User: The site on this Vibrio Cache 3/Cache 2 fusion domain-containing protein is largely hydrophobic, with charged residues at its edges. How does a helical minibinder cover such a surface?

Target, possibly a single domain: KAGQPYYAQIKLYGERYITYYAPIKDATGKVAGLSFIGLPVDQATQTLFDTLEEIKWGDTGYTIIVDNDENNLGKYLLHPAKSGSDSSILEVADYNGHKPFGQIFEQSSGLIRYPFEYQGNVGEKYLVYTEVPGWNWKLLGGTFIKEVTKGSDTLLTLIA

Starting binder: MEEEKELTEEEIEEKQEEFFVKLIELLAKLFSEENLEENLKEFLDFLADNMDYYMEALEKGDISEDMKGEISSFYSFVKKIYEIAYDFFEKIK

Predicted complex (target, then binder):
């Protein structure tokens, strides 16, 4: 980890870049610093990110990408909310104050059920997640909140 | 304990959950540069098959009025994704 190259994505001036970090070693072989290069993602990848931002998962859900690197674990790489903080999905609490999203980083893919409040009513919300091959990311998506959309709770019991 | 024949509410709900699991997997595959066009065609076919399934459920359904509303909302969700993905496909051809 320390002393090994790694890749990260950043968004700069409305464009997405892949950065490559590599250690610079002195005459004794010790790490003396880091070098980095910011490379823009290609047009197809840029369009894909823009496309994912357009997908809405019911009234409250959207597509999210978070960093899977242990040094940036859970930090948002793709999120529709306003910029501002250095926040991580690991700090997000459900309606009962529990923070269940660490599970995302314990296996390749899966589904999390958690209590969520919307328009004064509490329901069960789903979060599906999977790793993204080659990118050290987790791709996340939310599902419908049945009590918000139809007043039915049947869909919420069928998670496998 | 009643089971209805065609397109039961239970079957529809199971299908919806299977859809979400597969959806996120196929979306993740779209980041593979090596097989982008093939993966995108698979994604579009998946969405189209699900649209057909839910339209058939709405047309033939022995399903409650509440369930019809949920399926219609879900169909619209899938259709929106299909339209977005199709536009993406046209841009990269």
């Amino acid at each position: 980890k320390a002393g090994q190259p790694y890749y990260a994505q950043i968004k700069l001036y409305g464009e997405r870049y892949i950065t490559y970090y590599a250690p610079i070693k002195d005459a004794t072989g010790k790490v003396a610093g880091l070098s980095f290069i910011g490379l823009p993602v290609d047009q197809a990848t840029q369009t894909l990110f823009d496309t994912l931002e357009e997908i809405k998962w019911g009234d409250t859900g959207y597509t999210i990408i978070v960093d899977n690197d242990e040094n940036n674990l859970g930090k948002y790489l793709l999120h529709p909310a306003k910029s501002g903080s250095d926040s991580s999905i690991l700090e997000v609490a459900d309606y009962n104050g529990h923070k269940p999203f660490g599970q995302i980083f314990e296996q390749s893919s899966g589904l999390i059920r958690y209590p969520f409040e919307y328009q004064g009513n509490v329901g069960e919300k789903y979060l599906v997640y999977t790793e993204v091959p080659g990118w050290n990311w987790k791709l996340l998506g939310g599902t419908f909140i049945k009590e918000v959309t139809k007043g039915s709770d049947t869909l919420l019991t069928l998670i496998a | 304990m009643e089971e209805e024949k065609e397109l039961t509410e239970e079957e529809i709900e199971e299908k919806q959950e299977e859809f979400f699991v597969k959806l996120i997997e196929l979306l993740a595959k779209l980041f593979s540069e090596e097989n982008l066009e093939e993966n995108l065609k698979e994604f579009l076919d998946f969405l189209a098959d699900n649209m057909d399934y839910y339209m058939e459920a709405l047309e033939k359904g022995d399903i409650s009025e509440d369930m019809k509303g949920e399926i219609s909302s879900f169909y619209s969700f899938v259709k929106k994704i299909y339209e977005i993905a199709y536009d993406f496909f046209e841009k990269i051809k």

Reply: It has to match shape as well as chemistry. Its first helix lies against the target's strands, loops and a helix, while its third runs along that helix and the adjoining loop. All structures and outcomes here are computed, and none is backed by experiment.

User: What happens with binder leucine 23 to tyrosine plus leucine 36 to glycine?

Reply: The pair is predicted to destabilize the complex. In the parent, Leu23 rests on target Trp57 and Leu36 grazes target Ala44. The candidate has no reliable pose, and either tyrosine's bulk or glycine's flexibility could be responsible.

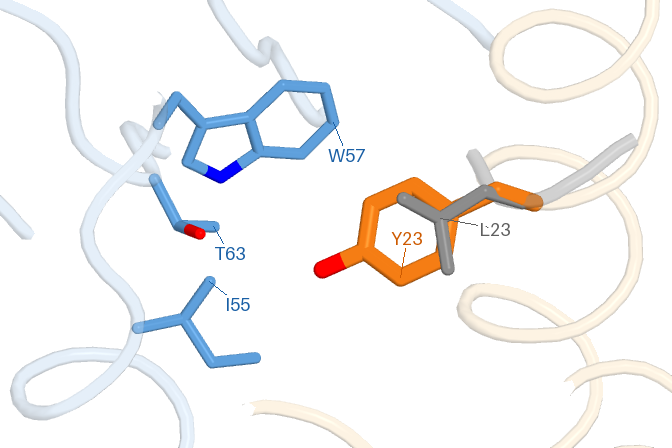
Leucine 23 to tyrosine, overlaid on the parent's pose near Ile55, Trp57 and Thr63, with the old side chain gray, the new one orange and target residues blue. Throughout, dashed lines are the polar contacts of just the one model drawn; the discussion ignores those that don't recur across predictions.

User: And phenylalanine 31 to glutamine with leucine 36 to tyrosine?

Reply: This candidate is far inferior by the score. Phe31 sits among target Leu48, Phe49, Leu52, Val132 and Trp137, where a polar amide would probably fit poorly. No convincing pose emerges, and Tyr36 may share the blame.

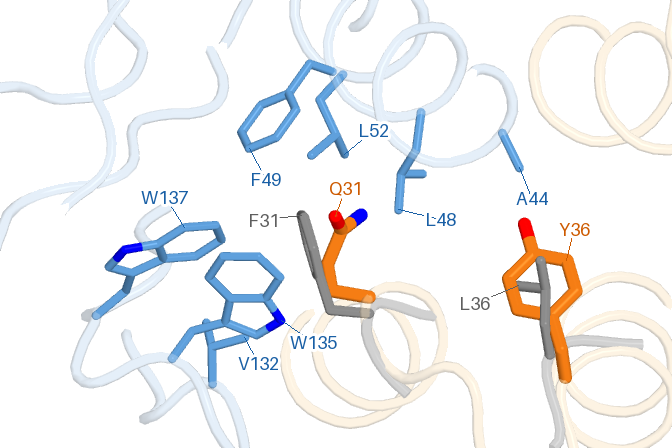
Phenylalanine 31 to glutamine and leucine 36 to tyrosine, overlaid on the parent's pose near target Ala44, Leu48, Phe49 and Trp137.

User: What about alanine 28 to isoleucine?

Reply: It is predicted to be strongly deleterious. Alanine's methyl group meets target Val132, whereas the isoleucine variant cannot be placed with confidence. The gap may be too narrow for a branched side chain.

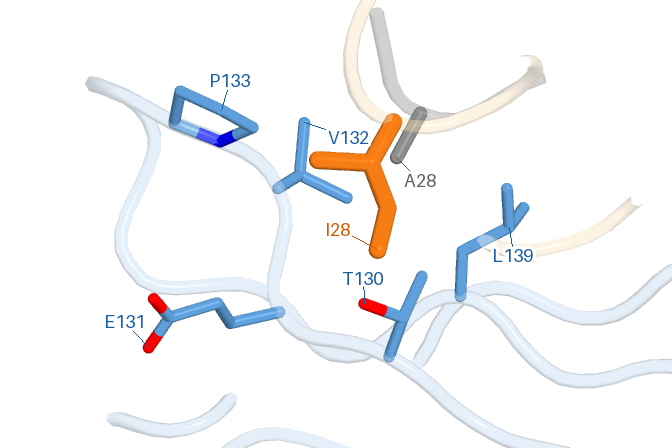
Alanine 28 to isoleucine, overlaid on the parent's pose near target Thr130, Val132 and Pro133.

User: Isoleucine 92 to methionine?

Reply: That mutation is predicted to be neutral. Ile92 only brushes target Ala44, and methionine makes no consistent contact, so little seems at stake. The parent stays.

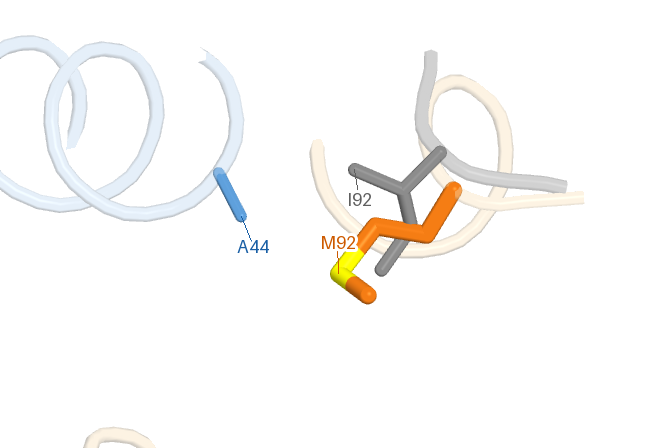
Isoleucine 92 to methionine beside target Ala44.

User: How does phenylalanine 31 to histidine fare?

Reply: It is predicted to destabilize the complex severely. The parent's contacts around target Phe49 and Trp137 give way to an uncertain pose. Histidine is aromatic but smaller and more polar, suggesting that a ring alone cannot satisfy this hydrophobic pocket.

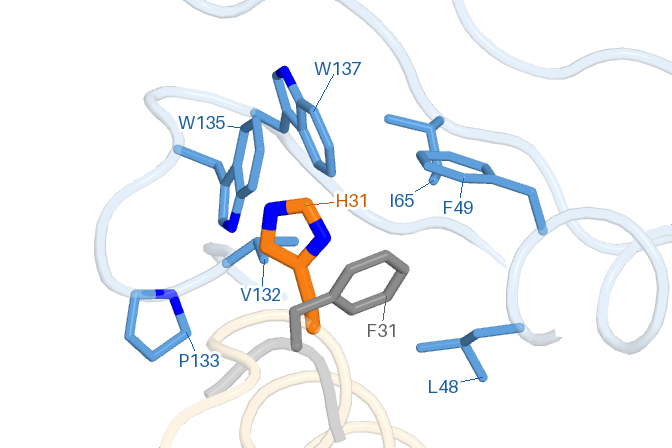
Phenylalanine 31 to histidine, overlaid on the parent's pose near target Leu48, Phe49 and Trp137.

User: Phenylalanine 74 to glutamine together with isoleucine 84 to histidine?

Reply: By the score, this is inferior. Phe74 covers target Phe144, and Ile84 lies against target Thr51, Glu54 and Ile55. Both replacements put polar groups into nonpolar contacts, but the pose is unresolved and their effects cannot be separated.

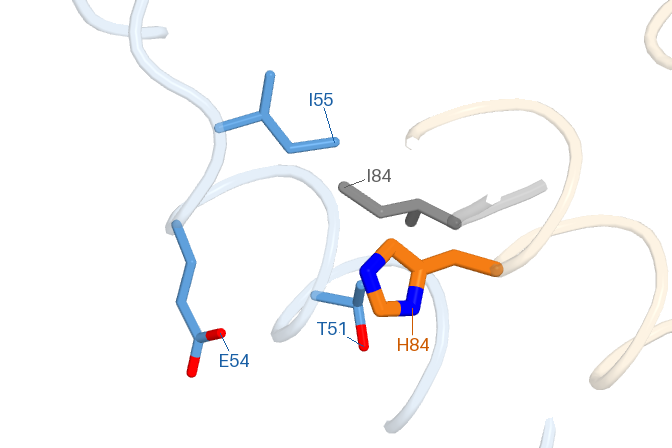
Isoleucine 84 to histidine beside target Thr51, Glu54 and Ile55.

User: Suppose alanine 28 to isoleucine comes with glycine 69 to glutamine?

Reply: The combination is predicted to be highly deleterious. Gly69 has no regular target partner, and the candidate lacks a dependable pose. Ile28 does similarly alone, so crowding near target Val132 could suffice to explain it.

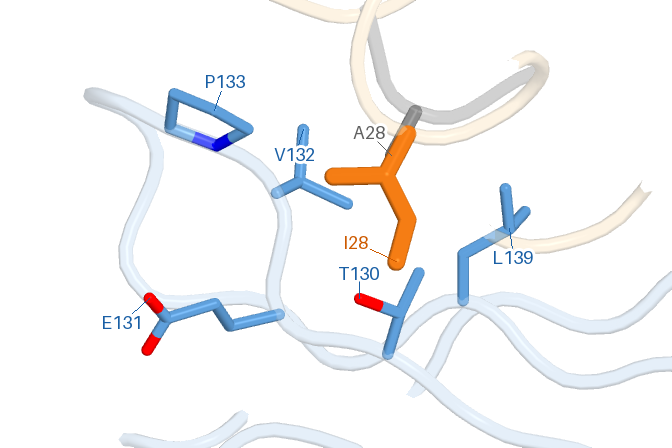
Alanine 28 to isoleucine, overlaid on the parent's pose near target Glu131, Val132 and Leu139.

User: What does leucine 27 to alanine do?

Reply: It is predicted to destabilize the complex. Leu27 reaches target Leu52, and alanine is probably too short to fill that space, though its placement is uncertain.

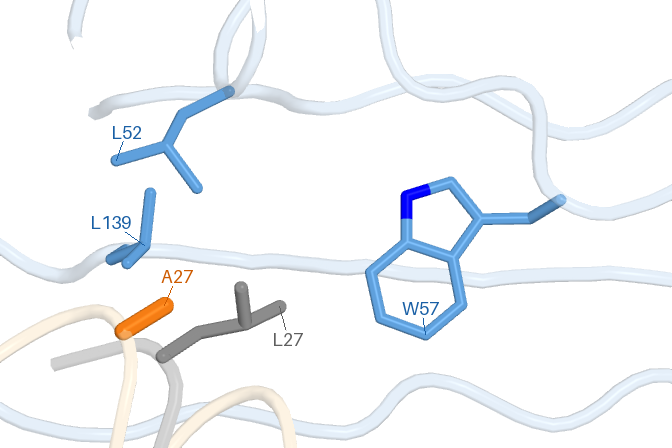
Leucine 27 to alanine near target Leu52, Trp57 and Leu139.

User: And glutamate 25 to glutamine with phenylalanine 88 to tyrosine?

Reply: Together they are predicted to be beneficial, and this candidate becomes the parent. Glu25 only skims target Thr130, while Gln25 forms a hydrogen bond with target Ser109. Tyr88 keeps phenylalanine's contacts with target Thr47 and Leu48 and adds a hydroxyl group. Either mutation, or both, could supply the gain.

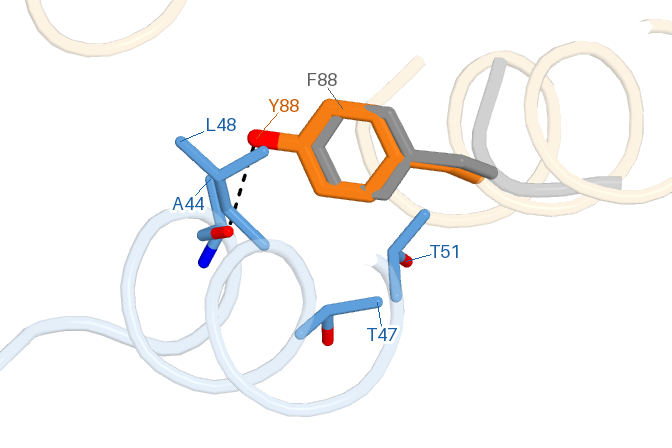
Phenylalanine 88 to tyrosine beside target Ala44, Thr47, Leu48 and Thr51.

User: Glutamate 17 to lysine plus isoleucine 24 to tyrosine?

Reply: The score rates this far inferior to the new parent. Glu17 forms a salt bridge with target Arg113 and a hydrogen bond with target Tyr126. Ile24 nestles among target Trp57, Val128, Tyr129, Thr130, Leu139 and Leu140. Lysine could repel the arginine and tyrosine could overfill the hollow, but no trustworthy pose confirms either.

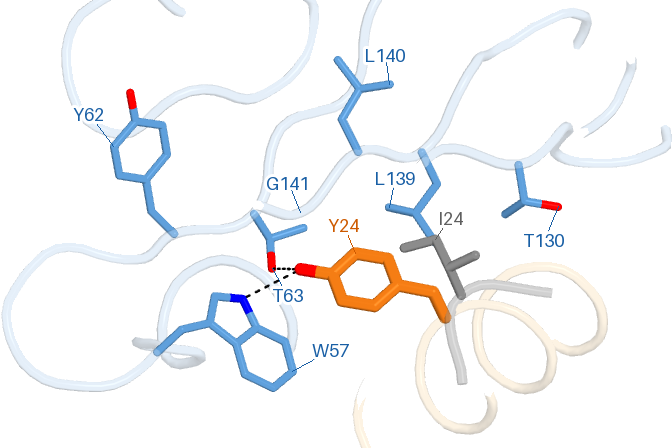
Isoleucine 24 to tyrosine near target Trp57, Thr130, Leu139 and Leu140.

User: How about alanine 28 to phenylalanine?

Reply: This is predicted to destabilize the complex greatly. A large ring replaces the methyl facing target Val132, and the pose becomes doubtful. As with isoleucine, lack of room is the likely cause.

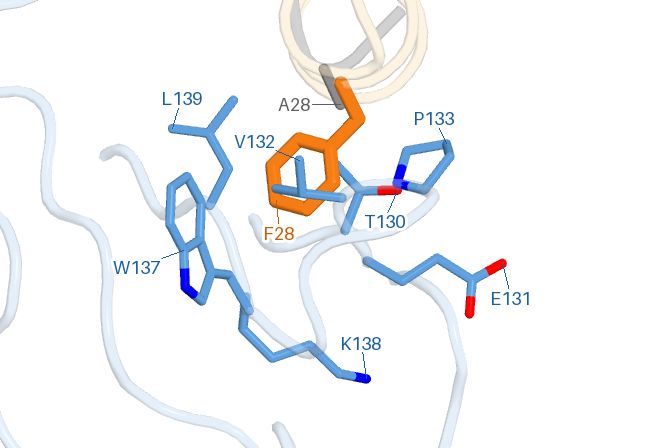
Alanine 28 to phenylalanine, overlaid on the parent's pose near target Val132, Pro133 and Trp137.

User: Phenylalanine 31 to leucine with tyrosine 88 to tryptophan?

Reply: The pair is predicted to be very deleterious. Leucine may underfill the pocket by target Phe49 and Trp137, or tryptophan may crowd target Thr47 and Leu48. With both mutations present and no firm pose, the cause remains open.

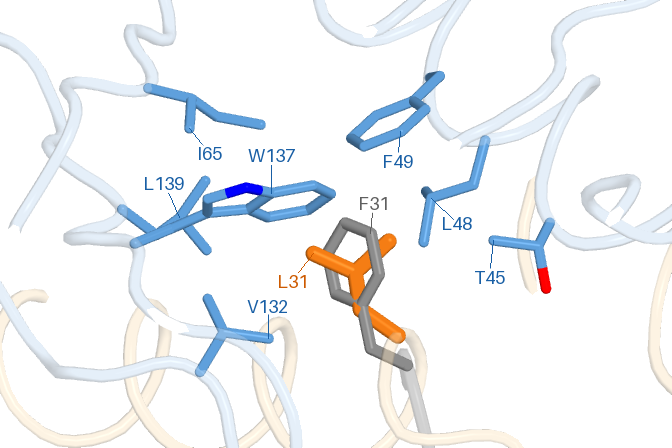
Phenylalanine 31 to leucine near target Leu48, Phe49, Val132 and Trp137.

User: What of leucine 23 to glutamate?

Reply: It is inferior by the score. Glu23 still touches target Trp57, but binder Ile24 loses that tryptophan, and binder Leu27 trades target Ile55 for Leu139. A charge beside this hydrophobic cluster plausibly disturbs its packing.

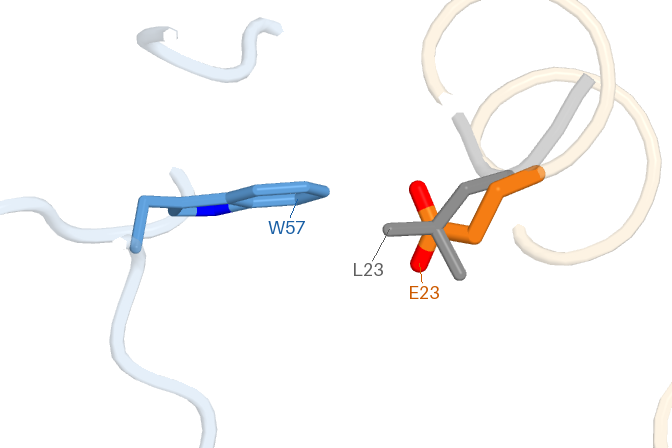
Leucine 23 to glutamate beside target Trp57.

User: Isoleucine 24 to serine combined with alanine 28 to leucine?

Reply: They are predicted to destabilize the complex sharply, leaving no credible pose. Serine would likely leave a void by target Val128 and Leu139, while leucine adds bulk facing target Val132. Neither is tested alone.

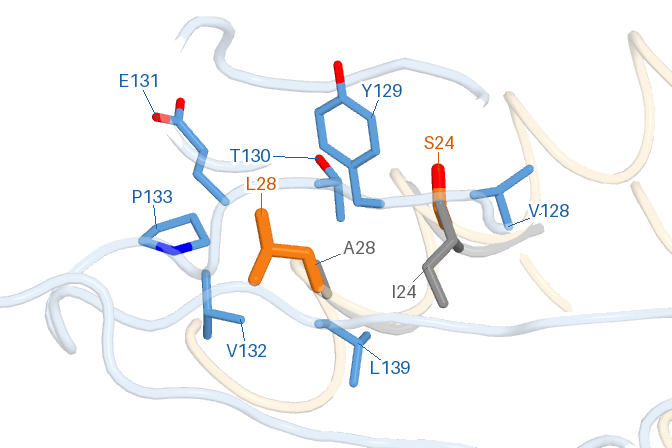
Isoleucine 24 to serine and alanine 28 to leucine, overlaid on the parent's pose near target Val128, Val132 and Leu139.

User: And phenylalanine 77 to methionine?

Reply: This candidate is far superior by the score and becomes the parent. Met77 lies on target Trp57, as phenylalanine does, while binder Ala28 loses its contact with target Val132. These contacts do not explain the gain, though flexible methionine may fit the tryptophan more comfortably.

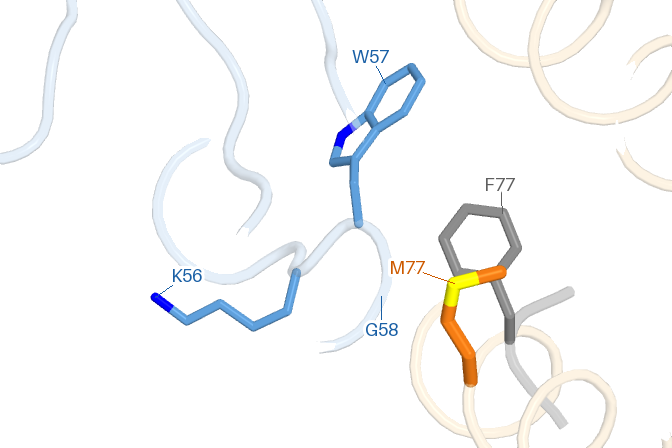
Phenylalanine 77 to methionine beside target Lys56, Trp57 and Gly58.

User: Which design comes out best overall?

Reply: The one carrying glutamate 25 to glutamine, phenylalanine 88 to tyrosine and phenylalanine 77 to methionine. It is far superior to the start by the score, and its interface is confidently predicted.

Final binder: MEEEKELTEEEIEEKQEEFFVKLIQLLAKLFSEENLEENLKEFLDFLADNMDYYMEALEKGDISEDMKGEISSFYSMVKKIYEIAYDYFEKIK

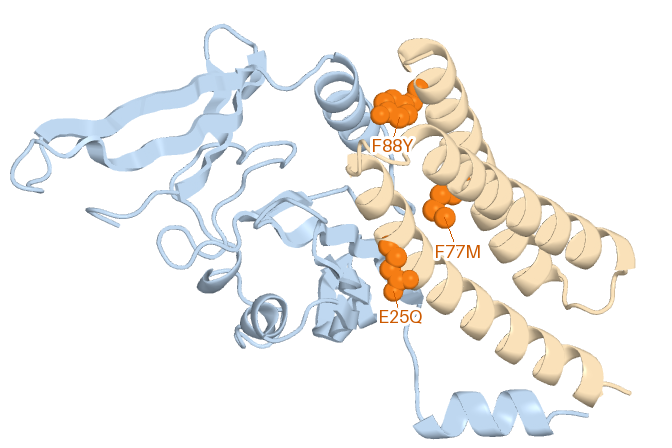
The final complex, with the target pale blue, the binder pale orange and side chains that differ from the start as orange spheres.

User: So what does this target want from a binder?

Reply: The predictions favor a closely fitted hydrophobic core. Binder Phe31 fills the pocket by target Phe49 and Trp137, and Leu27 covers target Leu52. Binder Phe20, Leu23, Ile24 and Met77 surround target Trp57, with methionine preferred over phenylalanine at 77. Binder Ile81, Ile84 and Tyr88 line the target's helix and adjoining loop.

At the edges, binder Glu17 pairs with target Arg113, and binder Glu9 and Glu70 with target Lys146, although none is tested alone. Gln25 and Tyr88 are supported only as a pair, and the Gln25 hydrogen bond is not evident in the final model.

The predictions also favor keeping position 28 small and avoiding polar replacements at 31, a negative charge at 23 and a short side chain at 27.